# Side-chain swaps in a minibinder against a META domain protein

The target is a META domain-containing protein from Paracoccaceae.

Target sequence: MTRILPLVVALALTTAPALANGDPQIAGTEWILLAIDGTSVTSPATLTLGDDGQVSGQAPCNRYFGTNTATLPALALEAIGATRMACPELDAEADYLTALQGVTAAEVQEGHLILTGADGRKIEFYRADTEDAPLCLSCPKAE

Starting minibinder: GPPKKPPFYFDVFKPDENGKPRKVAEKDIDDSITEEEVEEYAEEMKKLGAYETFKRMMEEFRR

Folding the sequences together gives this model.
């Protein structure tokens, strides 16, 4: 009765698709930037993660594109390109794109996308179809 | 004259030994880029695994 070793046969359970079934799709959803490293942002940005490794969005000043060379929910954003329009929010844009380049994993928590990186890096987004801006889940005491 | 296309940049990052992103290539692209330069950059990006993103950005820049 104890075929314990092959019960990773439960490998029939090895189908990794459970991730894609139980929550909002990480891939294909448009996300709106809410916070970087626990601090709510004041400059808007969006992010779309494609299931084909394409990454795109609107940064505070410029449209940007990137490539995820890992497989979701893992992230490796190895190339980011953007238009170079001058606007007052270029510092905020640089902060966002730099933070984005440092993330290694994606997770959905309470309908928010949370991207995390090696140095405690954390970027939080909410879904673009959200009617009201939600509270920041990753912010300390940010009411 | 017609408005100029804004220039844009293309950065490639690879993780260093500590897992932090380190920039290994950087290109500034504007209206002066030649087809020879595009081909040269494309070949470099293939070696870095960034060709598909570079191709998409060139398509966006050329719109």
């Amino acid at each position: 009765m104890t075929r314990i070793l092959p019960l990773v046969v439960a490998l029939a359970l090895t189908t990794a698709p459970a991730l894609a079934n139980g929550d909002p799709q990480i891939a294909g959803t448009e996300w709106i930037l809410l916070a970087i490293d626990g601090t709510s942002v004041t400059s808007p940005a969006t992010l779309t993660l494609g299931d084909d490794g394409q990454v795109s969005g609107q940064a505070p000043c410029n449209r940007y594109f990137g490539t995820n060379t890992a497989t979701l929910p893992a992230l490796a954003l190895e190339a980011i390109g953007a238009t170079r329009m001058a606007c007052p929010e270029l510092d905020a844009e640089a902060d966002y794109l730099t933070a984005l380049q440092g993330v290694t994993a994606a997770e959905v928590q309470e309908g928010h996308l949370i991207l995390t990186g090696a140095d405690g890096r954390k970027i939080e987004f909410y879904r673009a179809d959200t009617e009201d801006a939600p509270l920041c889940l990753s912010c300390p005491k940010a009411e | 004259g017609p408005p100029k296309k804004p220039p844009f940049y293309f950065d490639v990052f690879k993780p260093d030994e500590n897992g932090k992103p380190r920039k290994v290539a950087e290109k500034d692209i504007d209206d002066s880029i030649t087809e020879e330069e595009v081909e040269e950059y494309a070949e470099e990006m293939k070696k870095l695994g960034a060709y598909e993103t570079f191709k998409r950005m060139m398509e966006e820049f050329r719109r």

Every structure here, and every effect on binding, comes from computation rather than experiment.

Mutant 1. We begin with F8Y and F10N, and the modelled interface deteriorates sharply. In the parent, our best design so far, Phe8 on the binder's first strand rests against target Thr83, while Phe10 grazes target Ile80 and Gly81. The mutant has no reliable placement, so we cannot tell which swap is responsible.

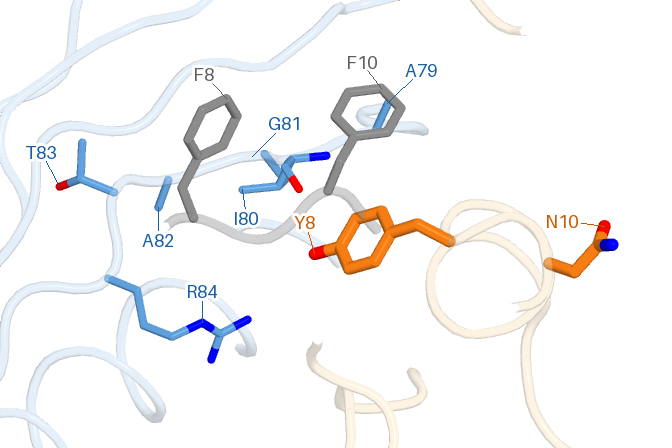
F8Y and F10N overlaid on the parent's pose near target Ile80 to Arg84, with old side chains gray, new ones orange and target residues blue. In every panel, a dashed line is a polar contact in that particular model; some don't hold up in repeat predictions, and the text doesn't count them.

Mutant 2. F8D with F10M comes out far behind in the prediction. A small carboxylate replaces the ring against target Thr83, and a flexible chain replaces the ring near Gly81. Losing both aromatics may strip the strand of useful packing, but the model offers no trustworthy pose to check.

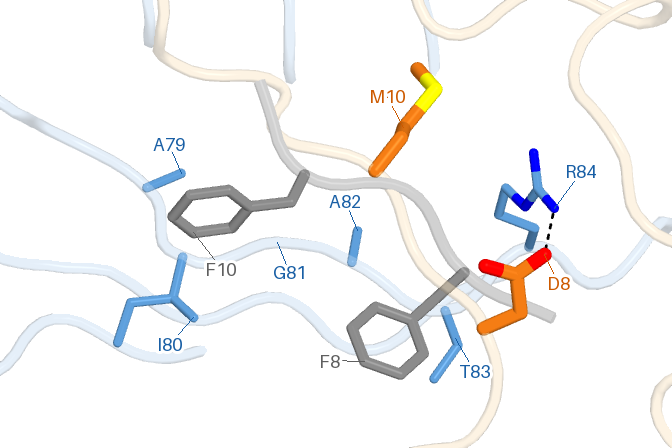
F8D and F10M beside target Ala79 to Arg84.

Mutant 3. F10I with D28N is computed to be favorable, and becomes the parent. Ile10 packs against target Gly81, which the phenylalanine only brushed. On the binder's second strand, Asn28 hydrogen-bonds to target Arg84 where aspartate made a salt bridge. Isoleucine suits a strand and may fit the flat surface at a glycine, though either swap could supply the gain.

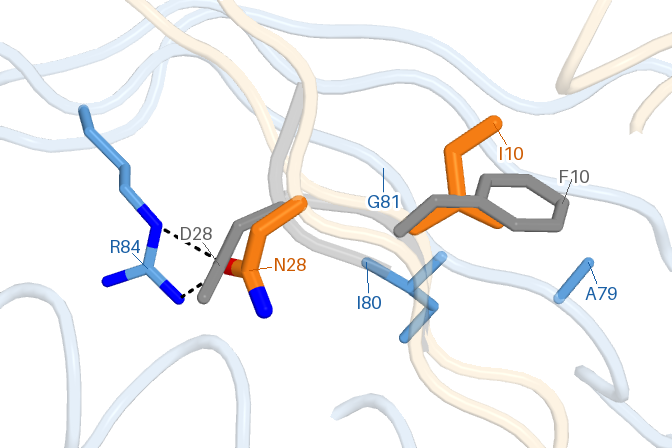
F10I and D28N with target Ala79, Ile80, Gly81 and Arg84.

Mutant 4. With I10K, predicted affinity falls steeply. The isoleucine's contact with target Gly81 gives way to an uncertain pose. A glycine offers nothing to pair with a charge, so lysine is probably costly to bury here.

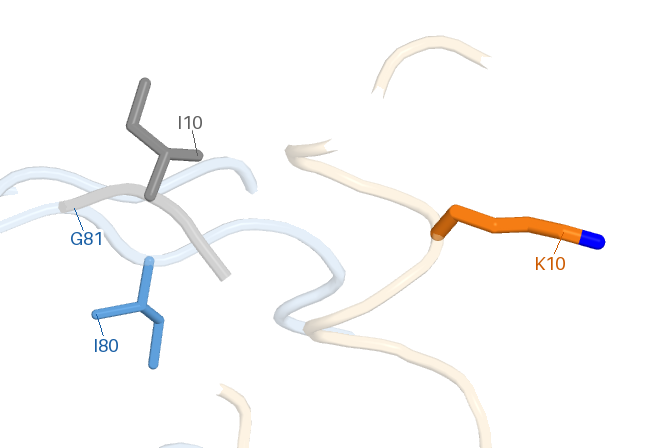
I10K superimposed on the parent's pose, by target Ile80 and Gly81.

Mutant 5. F8Q is expected to reduce affinity. The parent's ring lies against target Thr83, whereas the glutamine version cannot be placed with confidence. This swap stands alone, and suggests that a flexible amide is a poor substitute for a broad aromatic face.

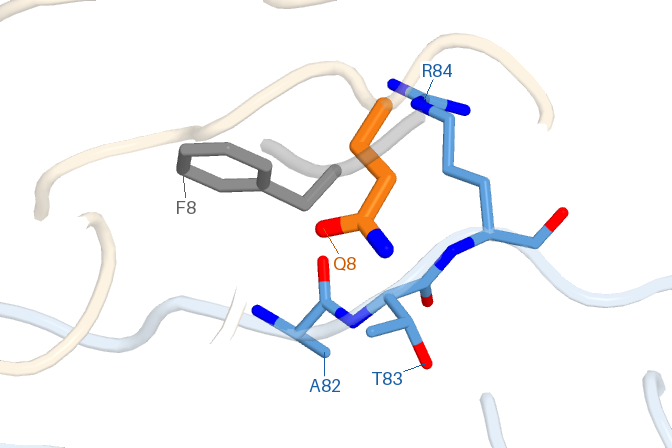
F8Q laid onto the parent's pose, next to target Ala82, Thr83 and Arg84.

Mutant 6. The pair I10H and E26A comes out behind in the prediction, with its docking unresolved. Histidine brings a polar ring to the position facing target Gly81, and alanine removes a second-strand glutamate that only skims target Arg84. The histidine is a plausible suspect, given the lysine result, but is not tested separately.

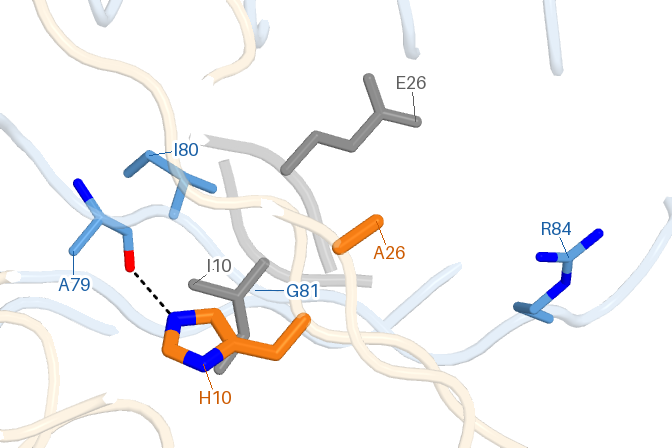
I10H and E26A near target Ile80, Gly81 and Arg84.

Mutant 7. Y9F plus N28Q is computed to be unfavorable. Phe9 keeps the tyrosine's backbone hydrogen bond to target Ala82 and its packing on Ala82 and Arg84. The longer Gln28, however, loses the hydrogen bond to Arg84 and hardly reaches it. That is the visible loss, although the missing tyrosine hydroxyl may matter too.

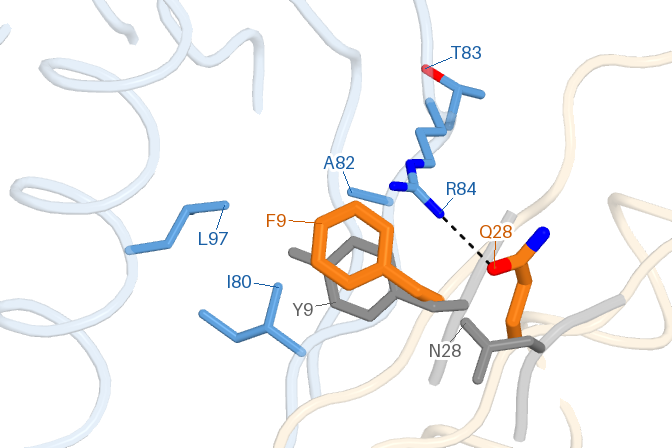
Y9F and N28Q with target Ala82, Thr83, Arg84 and Leu97.

Mutant 8. Moving to the binder's second helix, we make R56I and M57Y, and predicted affinity falls a long way. Arg56 had hydrogen-bonded to target Gln54 and leaned on Phe65, while Met57 covered Phe65 and Gly81 to Thr83. Isoleucine cannot make that side-chain bond, and tyrosine may crowd the methionine's space. Without a dependable pose, both ideas remain inferences.

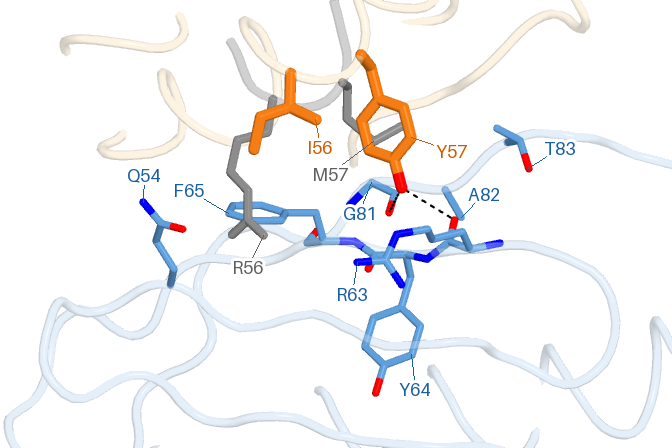
R56I and M57Y facing target Gln54, Arg63, Phe65 and Gly81 to Thr83.

Mutant 9. Under F13P and E60K, the modelled interface deteriorates badly, and no clear binding mode emerges. The parent's Phe13 pairs its backbone with target Glu78 and touches Gln101, and its Glu60 forms a salt bridge with target Arg63. Proline lacks the amide hydrogen used in strand pairing, and lysine sets like charges together. Either could do the damage.

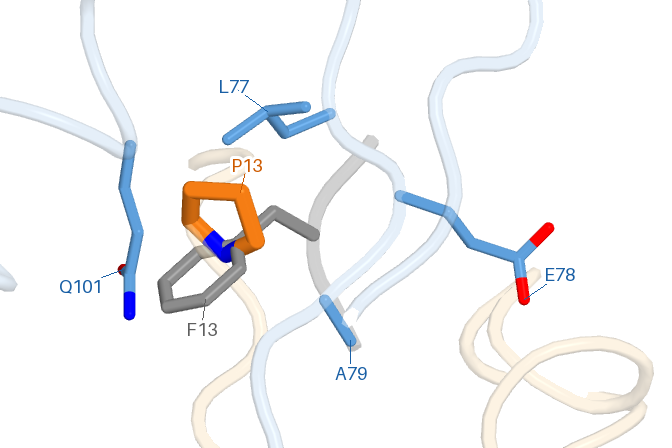
F13P beside target Leu77, Glu78, Ala79 and Gln101.

Mutant 10. F8Y by itself comes out far ahead in the prediction, and we carry it forward. Tyr8 keeps the contact with target Thr83, adds packing on Phe65 and Ala82, and hydrogen-bonds to Arg63. The hydroxyl apparently gives the ring a polar anchor, outweighing contacts lost by binder Arg56 and Met57. In hindsight, F10N is the likelier problem in mutant 1, though that parent was different.

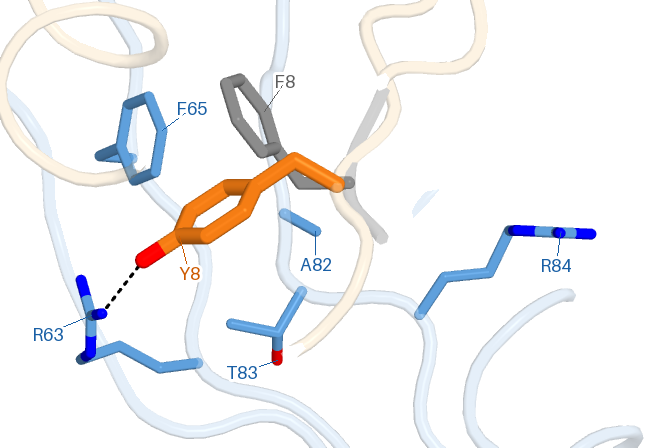
F8Y among target Arg63, Phe65, Ala82, Thr83 and Arg84.

Mutant 11. N28L with R56M is expected to reduce affinity greatly. Leu28 now packs on target Arg84, which Asn28 only grazes in this parent, but binder Pro7 loses its packing there. Met56 lies against target Gln54 and Phe65 without arginine's hydrogen bond to the Val55 backbone. Added nonpolar contact seems not to repay these losses.

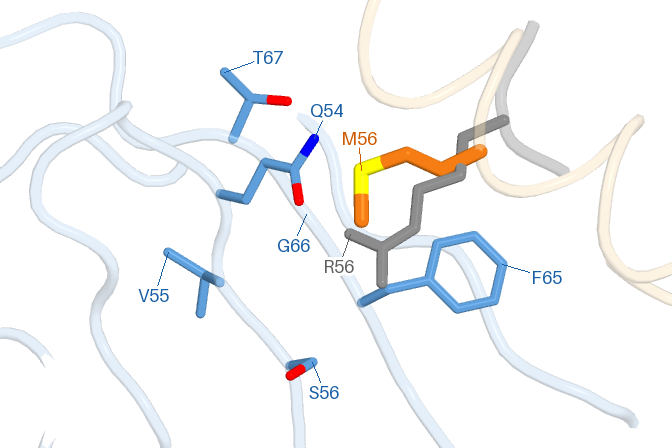
R56M with target Gln54, Val55, Phe65 and Gly66.

Mutant 12. P7Q and E60Y together are computed to be strongly unfavorable. Pro7, in the loop before the first strand, had a backbone hydrogen bond and packing with target Arg84; Gln7 holds no lasting contact, and neighboring Pro6 lets go as well. Tyr60 rests on target Arg63 and Phe65, but the salt bridge is gone. Both sites may contribute.

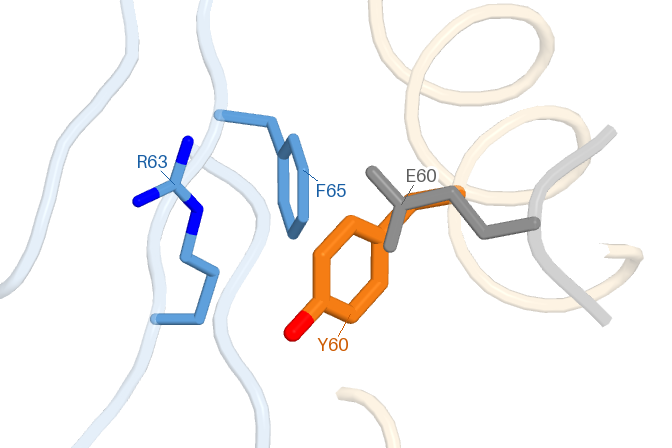
E60Y by target Arg63 and Phe65, with the parent laid onto the new pose.

Mutant 13. For R56K, predicted affinity falls markedly. Lysine keeps the positive charge and the packing on target Phe65, but hydrogen-bonds to Gln54 instead of the Val55 backbone. Charge alone is evidently not enough. Arginine's reach and flat guanidinium group probably matter, which also fits the isoleucine and methionine mutants.

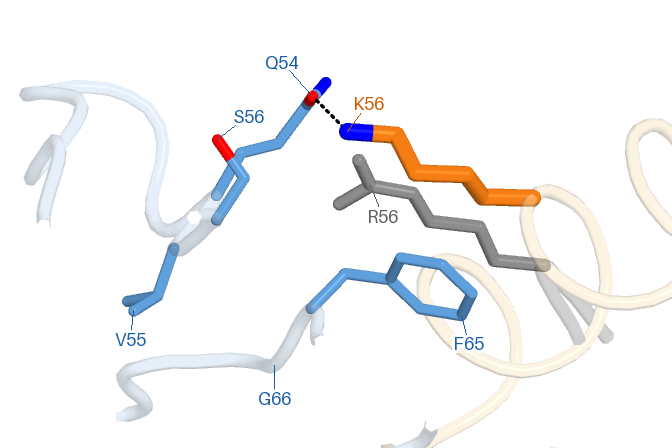
R56K near target Gln54, Val55, Ser56, Phe65 and Gly66.

Mutant 14. P7D with E52S leaves predicted affinity about level, and the parent stays. Asp7 retains the backbone bond to target Arg84 but gives up proline's packing. On the second helix, Ser52 hydrogen-bonds to target Thr67, which glutamate scarcely met. The changes may offset each other, or each may matter little.

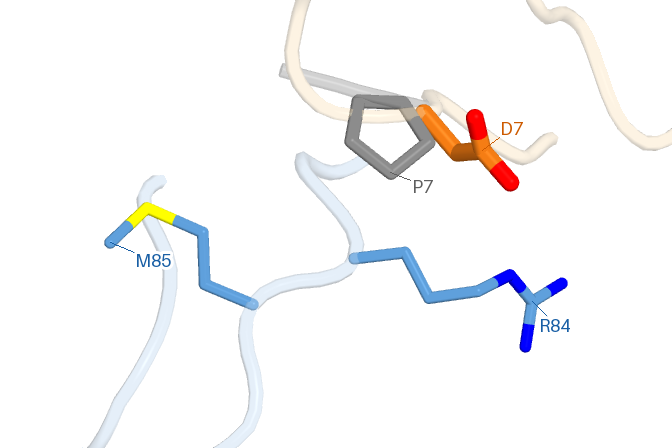
P7D alongside target Arg84 and Met85.

Mutant 15. With P6L and Y9D, the modelled interface deteriorates severely. Pro6 had rested on target Thr83 and Met85, and Tyr9 had covered Ala82 to Arg84 while pairing its backbone with Ala82. The mutant finds no convincing pose. Aspartate removes a ring and favors strands poorly, though loosening the proline-rich loop could also hurt.

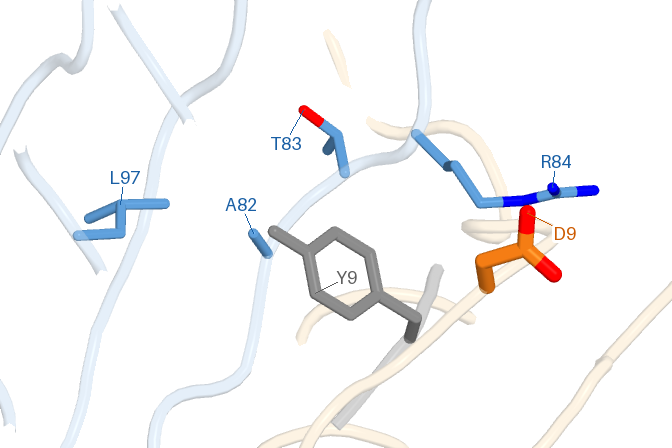
Y9D overlaid on the parent's pose, near target Ala82, Thr83, Arg84 and Leu97.

Mutant 16. F13D puts the design far behind in the prediction, and its placement becomes doubtful. The swap removes the ring against target Gln101 and brings a negative charge beside Glu78, this residue's backbone partner. Lost packing, repulsion and weaker strand preference are all plausible causes.

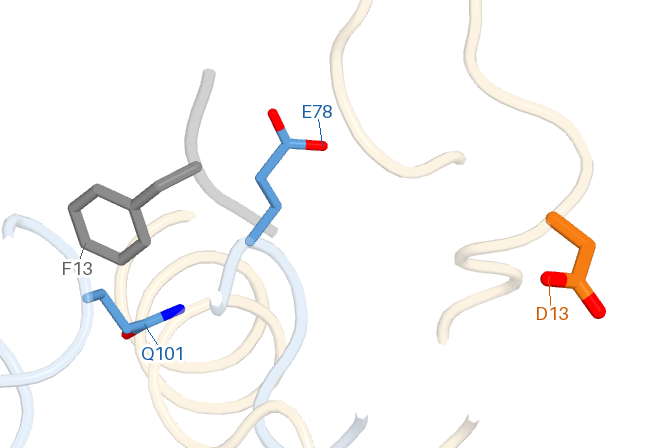
F13D superimposed on the parent's pose, with target Glu78 and Gln101.

Mutant 17. D11K with K20N is expected to enhance affinity, giving us a new parent. Lys11 preserves the backbone pairing with target Ile80, and its backbone also bonds to Gln101. On the second strand, Asn20 hydrogen-bonds to target Asp119, where lysine had no steady partner. Binder Phe13 gains packing on target Thr98, while binder Thr53 loses a bond to Thr67. The credit belongs to the pair.

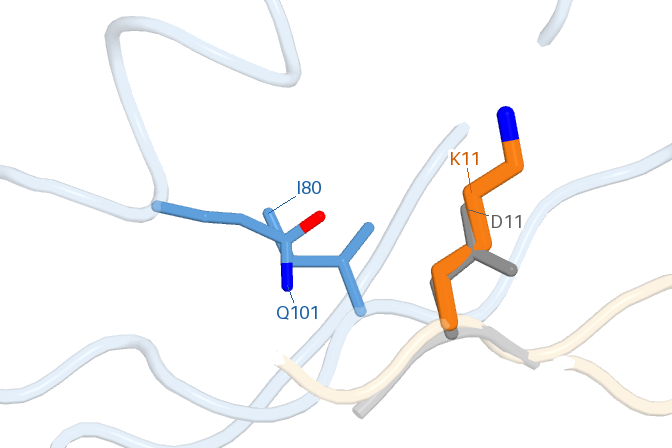
D11K next to target Ile80 and Gln101.

Mutant 18. K11D plus A50K is computed to be highly unfavorable, and yields no credible pose. The first swap removes the lysine at target Ile80 and Gln101; the second lengthens a helix residue that just brushes target Ala79. Since earlier parents dock with Asp11, crowding by Lys50 is a reasonable, unproven suspicion.

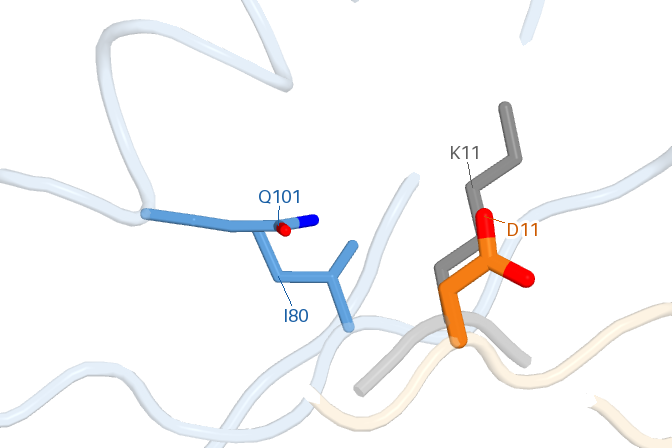
K11D beside target Ile80 and Gln101.

Mutant 19. On making V12F and N28Y, we see predicted affinity fall heavily. Val12 sat lightly against target Glu78, Ala79 and Gln101, and Asn28 both bonded to and packed on Arg84. The larger rings may not fit, but the pose is too uncertain to say.

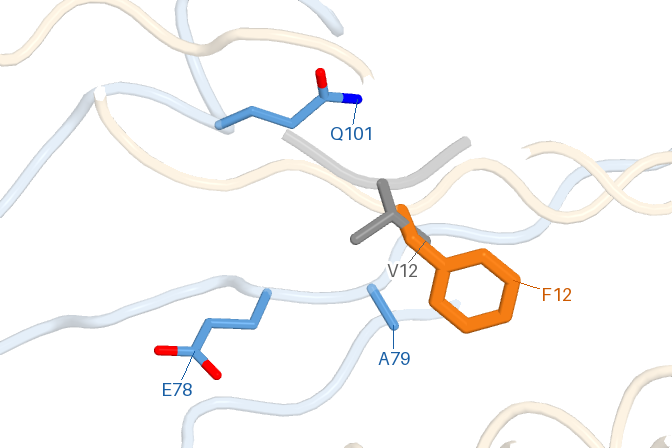
V12F near target Glu78, Ala79 and Gln101.

The best design overall is mutant 17, which carries F8Y, F10I, D11K, K20N and D28N. It comes out far ahead of the start in the prediction, with a confidently modelled interface.

Final sequence: GPPKKPPYYIKVFKPDENGNPRKVAEKNIDDSITEEEVEEYAEEMKKLGAYETFKRMMEEFRR

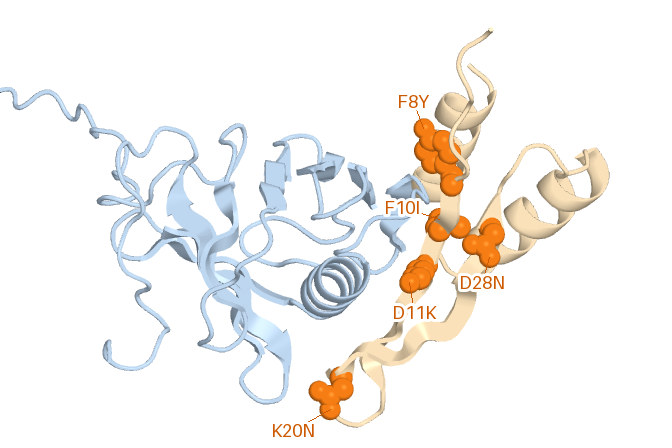
The final complex, with the target pale blue, the binder pale orange and side chains changed from the start as orange spheres.

So what does this target want? The predictions favor a binder strand running along target Glu78 to Arg84, held by backbone hydrogen bonds from binder positions 7, 9, 11 and 13. They favor tyrosine at 8, reaching target Arg63 and Phe65, nonpolar isoleucine at 10 over Gly81, and aromatic rings at 9 and 13. Lys11, Asn20 and Asn28 accompany the gains, though each arrives with another swap.

On the binder's helix, the predictions favor Arg56 bonding to the target backbone, with Thr53, Met57 and Glu60 gathered around target Phe65 and Glu60 pairing with Arg63.

The clearest things to avoid, in these models, are glutamine at binder position 8, lysine at 10, aspartate at 13 and even the conservative lysine at 56. Paired swaps add weaker warnings against proline in the strand, losing the acid at 60, and bulky residues at 12, 28 or 50.